# Editing an antibody Fv against ribosomal protein uS10

The target was bacterial uS10, a protein of the small ribosomal subunit. Its site was a surface of strands and an adjoining loop, with hydrophobic side chains flanked by basic ones. All structures and binding outcomes here were computed, and none was measured.

Target sequence: MTSRNIRICICLKAFDSRILDSSMREIVLTTKKSGSQIVGPIPFPRSIRRFTVNRSPHVDKKSRDQLEMRIYKRLLYIIKPTPQTVDALMKLDIAAGVNVVIKL

Starting Fv: VH: QVQLRESGPGLVKPSQTLSLTCTVSGDSVTNDFELWNWIRQRPGRGLEWIGYIDSDGAANYNPSLRSRIAISLETAKNQLSLRLSSVSAADTAIYYCARLTHGVDGRRFSQTSDFWGQGTLVTVSS VL: DIQMTQSPSSLSASVGDRVTITCRASHNIYYRLNWYQQKPGKAPKLLIYAADTLASGVPSRFSGSGSRTDFTLTISSLQPEDFAAYYCQQAYSDDLTFGQGTRLEIK

This is the structural model for those sequences.
């Protein structure tokens, strides 16, 4: 018997791995408490964004700095989510600084 | 419905840079749930993974080729690119682009190349 | 740096035969092993992921088994359209290494 997998796909991103991991733990606990199965967190390769910034508006190239900001990214899949899980997830407050993309 | 198509010159001279483009339709290269990769197959040889890139521009490369590879996104054209510098006859191959997705089943997952382009032959010859 | 070794490198079999292809990893990759089929002149096609899960649209005569370092692809009753090269790929590390391939010829 083949069953269709209904799932919720969640991508989380942050510049701070601690707030990212905290938000993921909250989602994982909420999902498990409401009776749904979860796959993940699945880490992505860490993205490094490099910015060239001037220390003043009149700075030449020799005085420019490069800044690196690391983007942390994780995926979660909620398998066969229950109505209780969907309701609970809709009520969650995700910490500021965490970007969330959800795909049904 | 997802389709990928490789394009670029079929002939490159030794020591030059090989440049290929992969145009994606039916999905976006900015899709946060997918990665995009290049794979090649030298004549009479097996598949060789080249590298992948995610929606944020983070890339990983095959260590044996890493010093010569650059993969990038052109999000405005929904494309990814491959540059391979200092080519030799050993770089003659069919080059494929493919979507790298997460195959998920029960409690397990595996990164898989689920949609492939048709491939493009690049010959390195003087 | 995980090496993937397939055996045999080639084999011939008749329609209806049971065919077994093996793949060995140099390191424990748990279940993170994929199988691809490549027909002559065509791009590869995903057959199996996560060691034993069939990709969508793949006939049930294909099956995968194994874990850790030793993996097997089985075709239970070989069909003429199964003439192809078969590749395993580890998906445990970021390198995504392929095996060297197995060429299956129909007698």
């Amino acid at each position: 018997m083949t069953s269709r997998n209904i799932r919720i796909c969640i991508c989380l991103k942050a510049f701070d791995s601690r707030i990212l991991d905290s938000s993921m733990r909250e989602i994982v606990l909420t999902t498990k408490k409401s009776g749904s199965q979860i796959v993940g967190p699945i880490p992505f390769p860490r993205s490094i964004r490099r910015f060239t910034v001037n220390r003043s508006p009149h700075v030449d190239k020799k005085s420019r700095d490069q800044l690196e900001m690391r983007i942390y990214k994780r995926l979660l899949y909620i398998i066969k989510p229950t109505p209780q899980t969907v309701d609970a997830l809709m009520k969650l407050d995700i910490a500021a600084g965490v970007n969330v993309v959800i795909k049904l | 419905q997802v389709q990928l198509r490789e394009s670029g010159p079929g002939l490159v001279k030794p020591s030059q840079t090989l440049s290929l483009t992969c145009t994606v339709s039916g999905d976006s290269v900015t899709n946060d749930f997918e990665l995009w990769n290049w794979i090649r197959q030298r004549p009479g040889r097996g598949l060789e993974w080249i590298g992948y890139i995610d929606s944020d521009g983070a890339a990983n490369y095959n260590p044996s080729l890493r010093s010569r590879i650059a993969i990038s996104l052109e999000t405005a054209k929904n494309q990814l690119s491959l540059r391979l510098s200092s080519v030799s006859a050993a770089d003659t191959a069919i080059y494929y682009c493919a979507r790298l997705t997460h195959g998920v089943d029960g409690r397990r997952f595996s990164q898989t190349s689920d949609f492939w382009g048709q491939g493009t032959l690049v010959t390195v010859s003087s | 740096d995980i090496q993937m070794t397939q055996s045999p490198s080639s084999l011939s079999a008749s329609v209806g035969d049971r065919v077994t292809i093996t793949c060995r990893a140099s390191h424990n990759i748990y279940y993170r092993l994929n199988w691809y089929q490549q027909k002559p002149g065509k791009a590869p096609k995903l057959l199996i992921y996560a060691a034993d899960t069939l990709a969508s649209g793949v006939p049930s005569r294909f099956s995968g088994s194994g874990s850790r370092t030793d993996f097997t692809l089985t075709i239970s009753s070989l069909q003429p359209e199964d003439f192809a090269a078969y590749y395993c790929q580890q998906a445990y590390s970021d390198d995504l290494t392929f095996g060297q391939g197995t060429r299956l010829e129909i007698k």

Numbering runs sequentially along each chain rather than by an antibody scheme. Binder residues are marked heavy or light, and unmarked residues belong to the target.

At the start, heavy F33 lay across the strand residues C9, I10, C11, L75, V101 and K103, while heavy D32, D54 and D56 paired with K13 or K73. In CDR-H3, heavy H102, V104 and F109 covered a patch formed by V39, I42, F44, L75 and Y77. Heavy L35 met the loop at F44, and heavy Y52 met it at P45. Each mutant was made from, and compared with, the best design so far, called the incumbent.

## 1. Heavy D32W/V104W

Heavy D32W/V104W gave a large loss in predicted affinity. Heavy D32 had rested against C11 and formed a salt bridge with K13, and heavy V104 had sat against V39 and Y77. The mutant could not be placed reliably, so its new contacts were unknown. Losing a charge pair and crowding two occupied spots with tryptophan were both plausible causes. The starting design remained the incumbent.

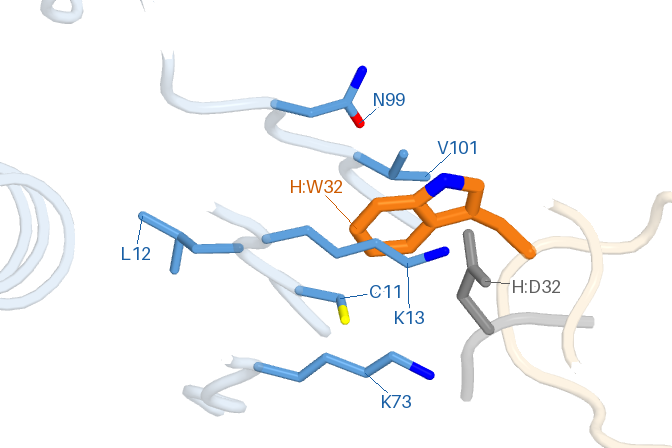
Heavy D32W near target C11, K13 and K73, with the old side chain in gray, the new one in orange and target residues in blue. These views use one predicted model apiece and draw its polar contacts as dashes; the text goes by what most predictions agree on, which may be fewer bonds.

## 2. Heavy D32H/F33K/R107Y

Heavy D32H/F33K/R107Y was predicted to underperform the incumbent by a wide margin. Again the model settled on no dependable arrangement. Heavy R107 had only grazed Q37 and V39, so suspicion fell on CDR-H1. There the acid facing K13 was gone, and a lysine replaced the ring that had covered C9, C11 and L75, probably a poor trade so close to K103. The edits were dropped.

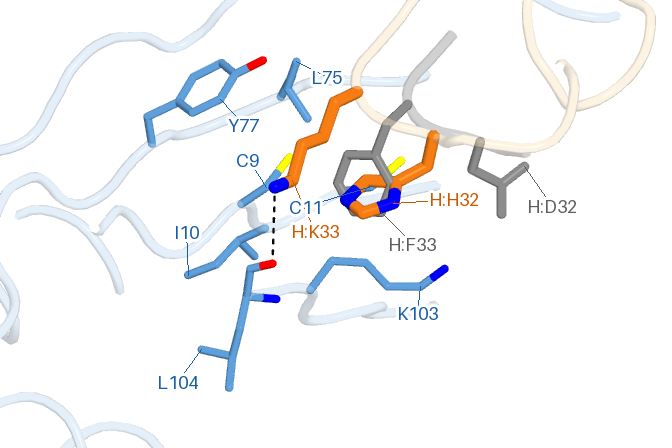
Heavy F33K and D32H beside target C9, C11, L75 and K103.

## 3. Heavy F33Y/H102F/V104I

Predicted binding with heavy F33Y/H102F/V104I worsened. Heavy Y33 gained a hydrogen bond to K103 and still met C9 and L75, but gave up I10, C11 and V101. Heavy F102 kept I42, F44 and L75 while losing Y77, and heavy I104 touched the same residues as the valine had. The new hydrogen bond apparently did not repay the lost packing, and the incumbent stood.

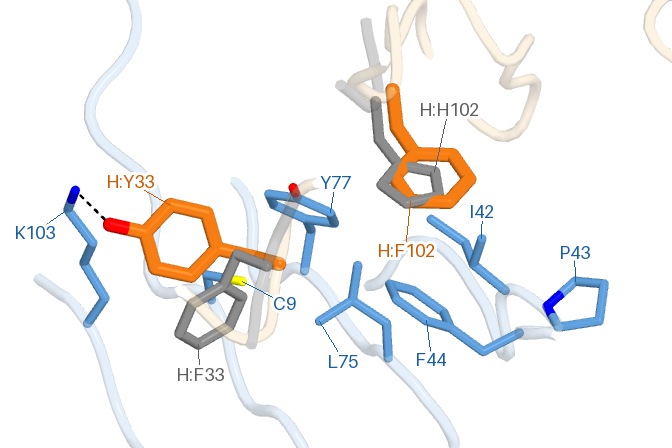
Heavy F33Y and H102F among target C9, I42, F44, L75, Y77 and K103.

## 4. Heavy E34A/A58F/F109Y

On this prediction, heavy E34A/A58F/F109Y made binding stronger. Heavy A58 had touched P45 and S47, whereas the phenylalanine reached along S47, I48 and R49. Heavy Y109 held I42 but not V39, and heavy A34 gave up the glutamate's marginal contact with F44 and K103.

Elsewhere, heavy H102 gained a hydrogen bond to Y77, while heavy D54 left F44, heavy S55 lost its hydrogen bond to K73 and heavy N60 left P45. An aromatic ring suits the long flank of an arginine, making heavy F58 a plausible contributor, though it was not tested alone. This mutant became the incumbent.

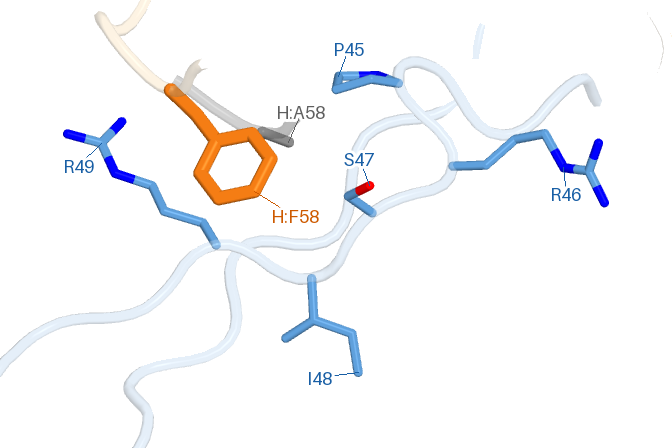
Heavy A58F alongside target P45, S47, I48 and R49.

## 5. Heavy L100G and light R32F

Under heavy L100G with light R32F, modelled binding was better. Neither position touched the target consistently before or after, so their own contacts did not explain the gain. However, heavy D54 acquired a salt bridge with R49, and light D94 a hydrogen bond to the backbone of S47. The edits may have let the binder loops settle differently, and removing an arginine may have eased the approach to a basic target. Both were carried forward.

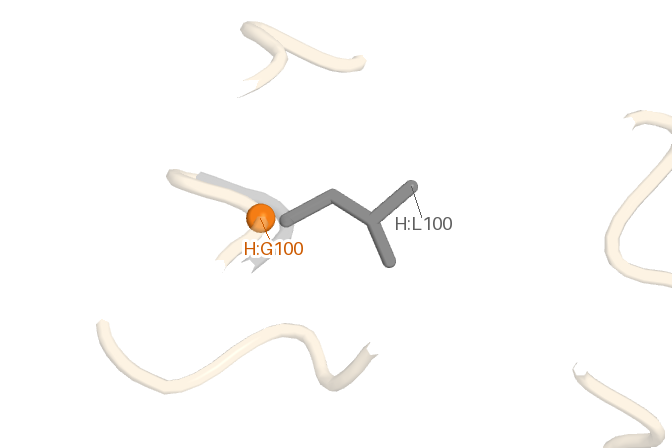
Heavy L100G, with no target residue close enough to be drawn.

## 6. Heavy R107N and light D94H

Heavy R107N with light D94H showed a loss in predicted affinity. Heavy N107 skimmed Q37 and V39 just as the arginine had. Light D94 had lain against R46 and hydrogen-bonded to the backbone of R46 and S47 and to the S47 side chain, whereas the histidine simply leaned on F44 and P45. The salt bridges from heavy D54 and D56 to R49 also vanished, as did the hydrogen bond from heavy H102 to Y77. This suggested that the aspartate helped position the wider interface. The incumbent was kept.

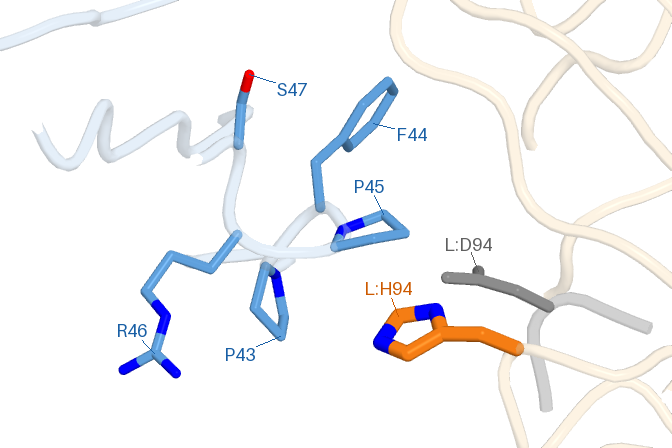
Light D94H at the target loop spanning P43 to S47.

## 7. Heavy A34F/G106R

In the model, heavy A34F/G106R fell far short of the incumbent. Heavy A34 had brushed F44, yet the larger phenylalanine found no lasting contact. Heavy G106 had lain loosely near Q37, V39 and I79, and the arginine made only a backbone hydrogen bond to Q37. These small shifts did not account for so large a drop, although bulk at either position might have distorted a binder loop. Neither edit was retained.

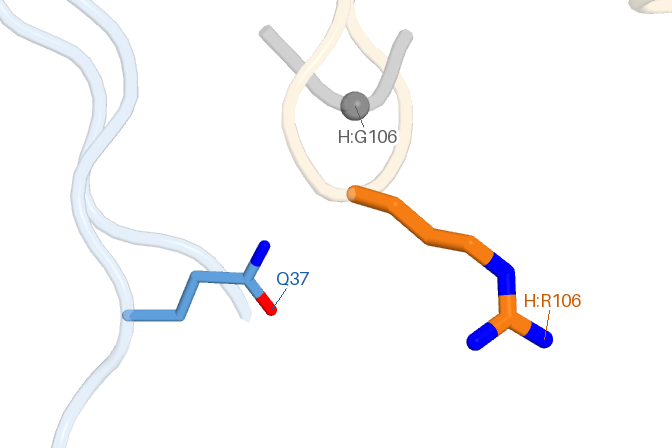
Heavy G106R next to target Q37.

## 8. Heavy G103D and light D94L

Computed binding with heavy G103D and light D94L weakened. Heavy position 103 stayed clear of the target with either residue. Light L94, whose side chain cannot form hydrogen bonds, rested on P45 and let go of R46 and S47. As in mutant 6, heavy D54 and D56 lost R49 and heavy H102 lost its bond to Y77. The repeated pattern pointed to light D94, the only position the two mutants shared. The incumbent was unchanged.

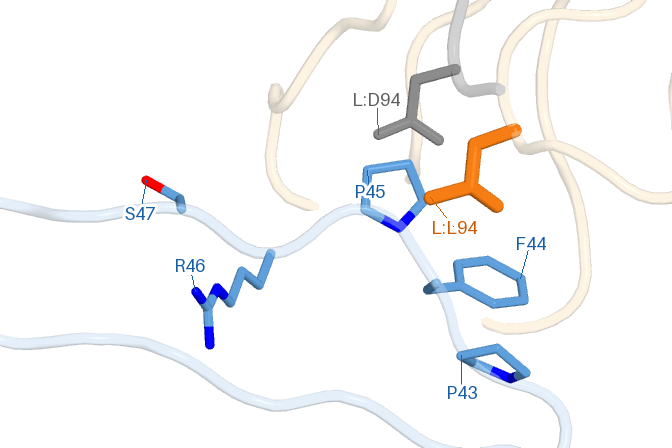
Light D94L beside target P45, R46 and S47.

## 9. Heavy N60H/Q111I

Heavy N60H/Q111I was predicted to make binding stronger. Heavy Q111 had only grazed F44, while the isoleucine packed against it. Heavy H60 came lightly into reach of S47, where the asparagine had made no persistent contact. A branched hydrocarbon is a natural partner for a phenyl ring, so heavy I111 seemed the likelier contributor, though the pair was not separated. This mutant took over as the incumbent.

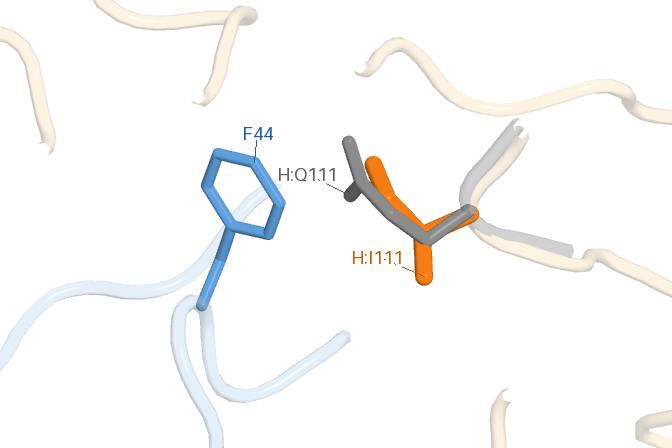
Heavy Q111I facing target F44.

## 10. Heavy H102F and light Y92R

Under heavy H102F with light Y92R, predicted binding was worse. Heavy F102 kept the packing with I42, F44 and Y77 and added L75, but lost the histidine's hydrogen bond to Y77 and a backbone bond to R7. Light Y92 had lain against R46 and bonded to it through the backbone. The arginine disengaged, perhaps repelled by the like charge.

Heavy F33 gained V101 and heavy S55 bonded to K73, but heavy D54 lost R49, and heavy F58 traded R49 and I71 for S47. The edits were discarded.

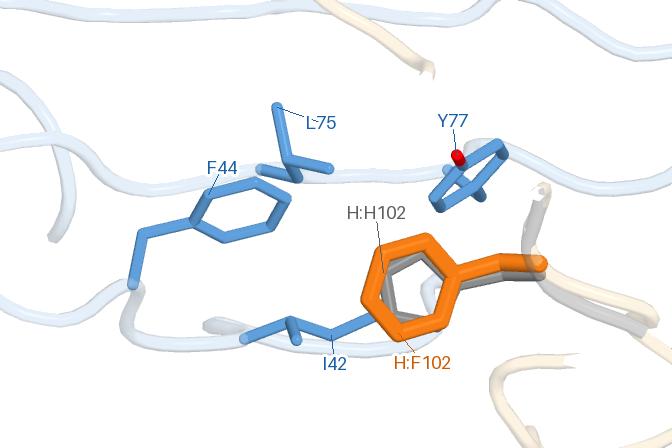
Heavy H102F among target I42, F44, L75 and Y77.

## 11. Heavy L35A/R99I

Heavy L35A/R99I brought a steep loss in computed affinity. No trustworthy complex emerged. Heavy L35 had pressed against F44, which alanine was probably too short to reach. Heavy R99 had no regular target contact, but may have supported CDR-H3 from its base. Either edit could have been responsible, and the incumbent stayed.

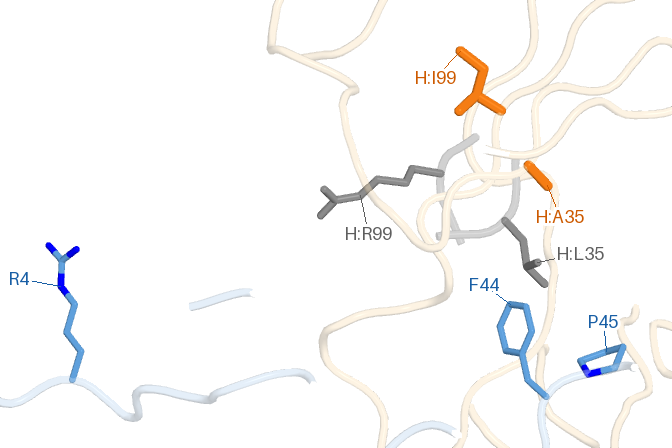
Heavy L35A and R99I with target R4, F44 and P45.

## 12. Heavy L35Y/Y109V and light D94Q

Heavy L35Y/Y109V with light D94Q was predicted to trail the incumbent badly. Heavy Y35 still met F44, but heavy I111 no longer did, possibly displaced by the larger ring. Heavy Y109 had by then spanned V39 and I42, and the valine reached only I42. Light Q94, although polar, touched P45 without reproducing the aspartate's hydrogen bonds, and light Y92 lost R46 as well. With both the hydrophobic patch and the loop less well engaged, no single edit could be blamed. None was kept.

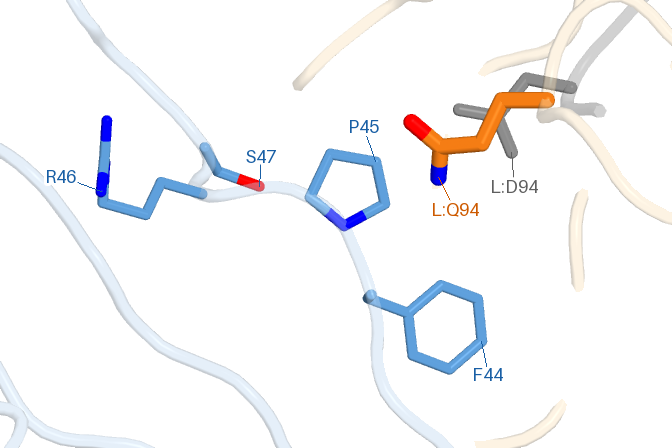
Light D94Q by target F44, P45, R46 and S47.

## 13. Heavy D32N/Y52L/F58L

Modelled binding with heavy D32N/Y52L/F58L declined. Heavy N32 preserved the contact with C11 and a backbone bond to K73, but the salt bridge with K13 became a neutral hydrogen bond. Heavy L52 lost the tyrosine's contact with P45. Heavy F58 had covered R49, F51 and I71, whereas leucine scarcely reached R49. Hydrophobicity alone seemed not to replace the reach and flat faces of the rings. The incumbent was retained.

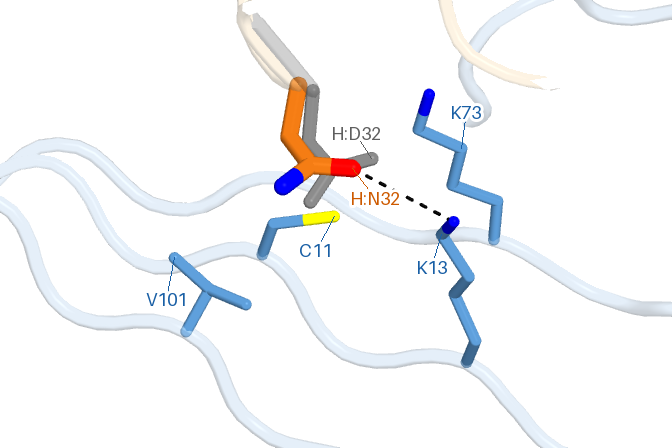
Heavy D32N near target C11, K13 and K73.

## 14. Heavy N31R and light D94R

Heavy N31R with light D94R was predicted to make binding much weaker. The model gave no reliable placement. Heavy N31 had hydrogen-bonded to K103, and light D94 had held R46 and S47. Each edit therefore put a positive charge where the binder had met a basic residue, and repulsion was a reasonable inference. Both were dropped.

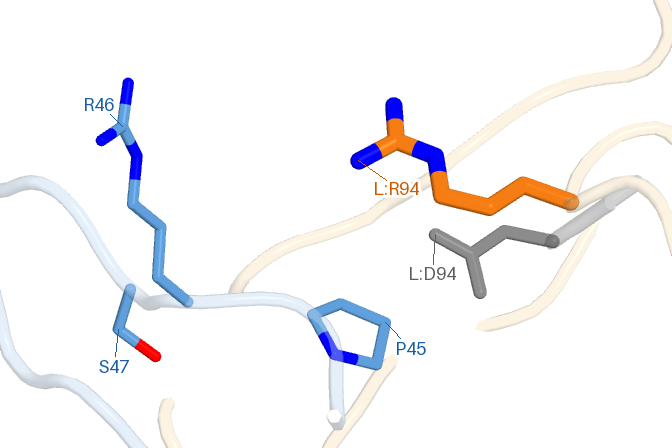
Light D94R beside target P45, R46 and S47.

## 15. Heavy F58G/H102Y and light Y92A

Under heavy F58G/H102Y with light Y92A, computed binding was worse. Heavy G58 surrendered R49, F51 and I71 for a faint touch on S47, and light A92 lost R46. Heavy Y102, like phenylalanine in mutant 10, added L75 but lacked the bonds to R7 and Y77. Heavy D56 gained packing with K13 and a salt bridge with K73, while heavy D54 lost R49, heavy V104 lost I79 and heavy I111 lost F44. The losses apparently outweighed the gains, and the incumbent held.

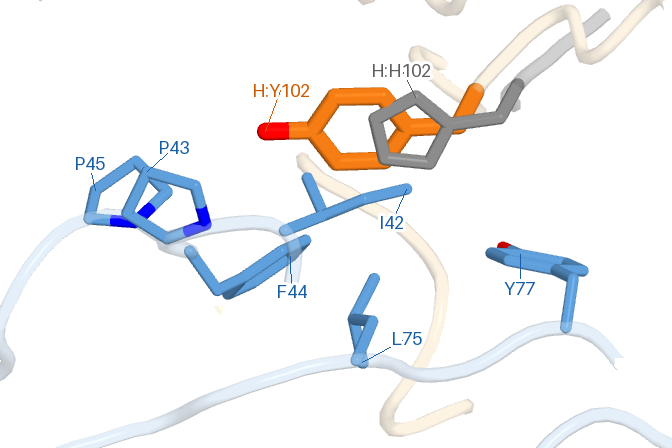
Heavy H102Y among target I42, F44, L75 and Y77.

## The final design

The best design overall was mutant 9, carrying heavy E34A/A58F/N60H/L100G/F109Y/Q111I and light R32F. It was predicted to bind far better than the start, with a confidently modelled interface.

Final Fv: VH: QVQLRESGPGLVKPSQTLSLTCTVSGDSVTNDFALWNWIRQRPGRGLEWIGYIDSDGFAHYNPSLRSRIAISLETAKNQLSLRLSSVSAADTAIYYCARGTHGVDGRRYSITSDFWGQGTLVTVSS VL: DIQMTQSPSSLSASVGDRVTITCRASHNIYYFLNWYQQKPGKAPKLLIYAADTLASGVPSRFSGSGSRTDFTLTISSLQPEDFAAYYCQQAYSDDLTFGQGTRLEIK

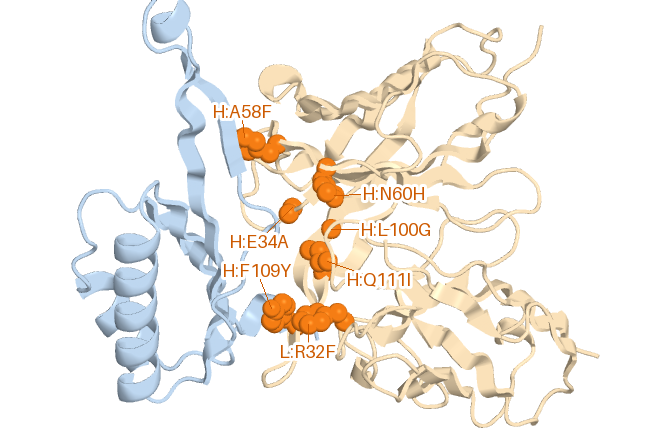
The whole final complex, with the target in pale blue, the binder in pale orange and side chains that differ from the start as orange spheres.

## What this target wants

Since edits always came in groups, preferences at single positions remain inferences. The predictions favored broad hydrophobic coverage, with heavy F33 over C9, C11 and L75, and heavy F58 over R49, F51 and I71. Heavy Y52 suited P45, and heavy V104 and Y109 covered the patch around V39. F44 was well served by aliphatic heavy L35 and I111. At heavy 102, histidine combined packing with a hydrogen bond to Y77 that neither phenylalanine nor tyrosine supplied.

Around that core, the predictions favored acids and hydrogen-bond partners: heavy D32 and D56 at K13, heavy D54 at R49, and heavy N31 at K103. On the loop, light Y92 lay against R46, and light D94 bonded to R46 and S47. Every mutant that replaced light D94 or heavy D32 fared worse.

The predictions disfavored new positive charges facing the target's lysines and arginines, smaller side chains in place of the contacting rings, and added bulk at heavy 34, 35, 104 or 106.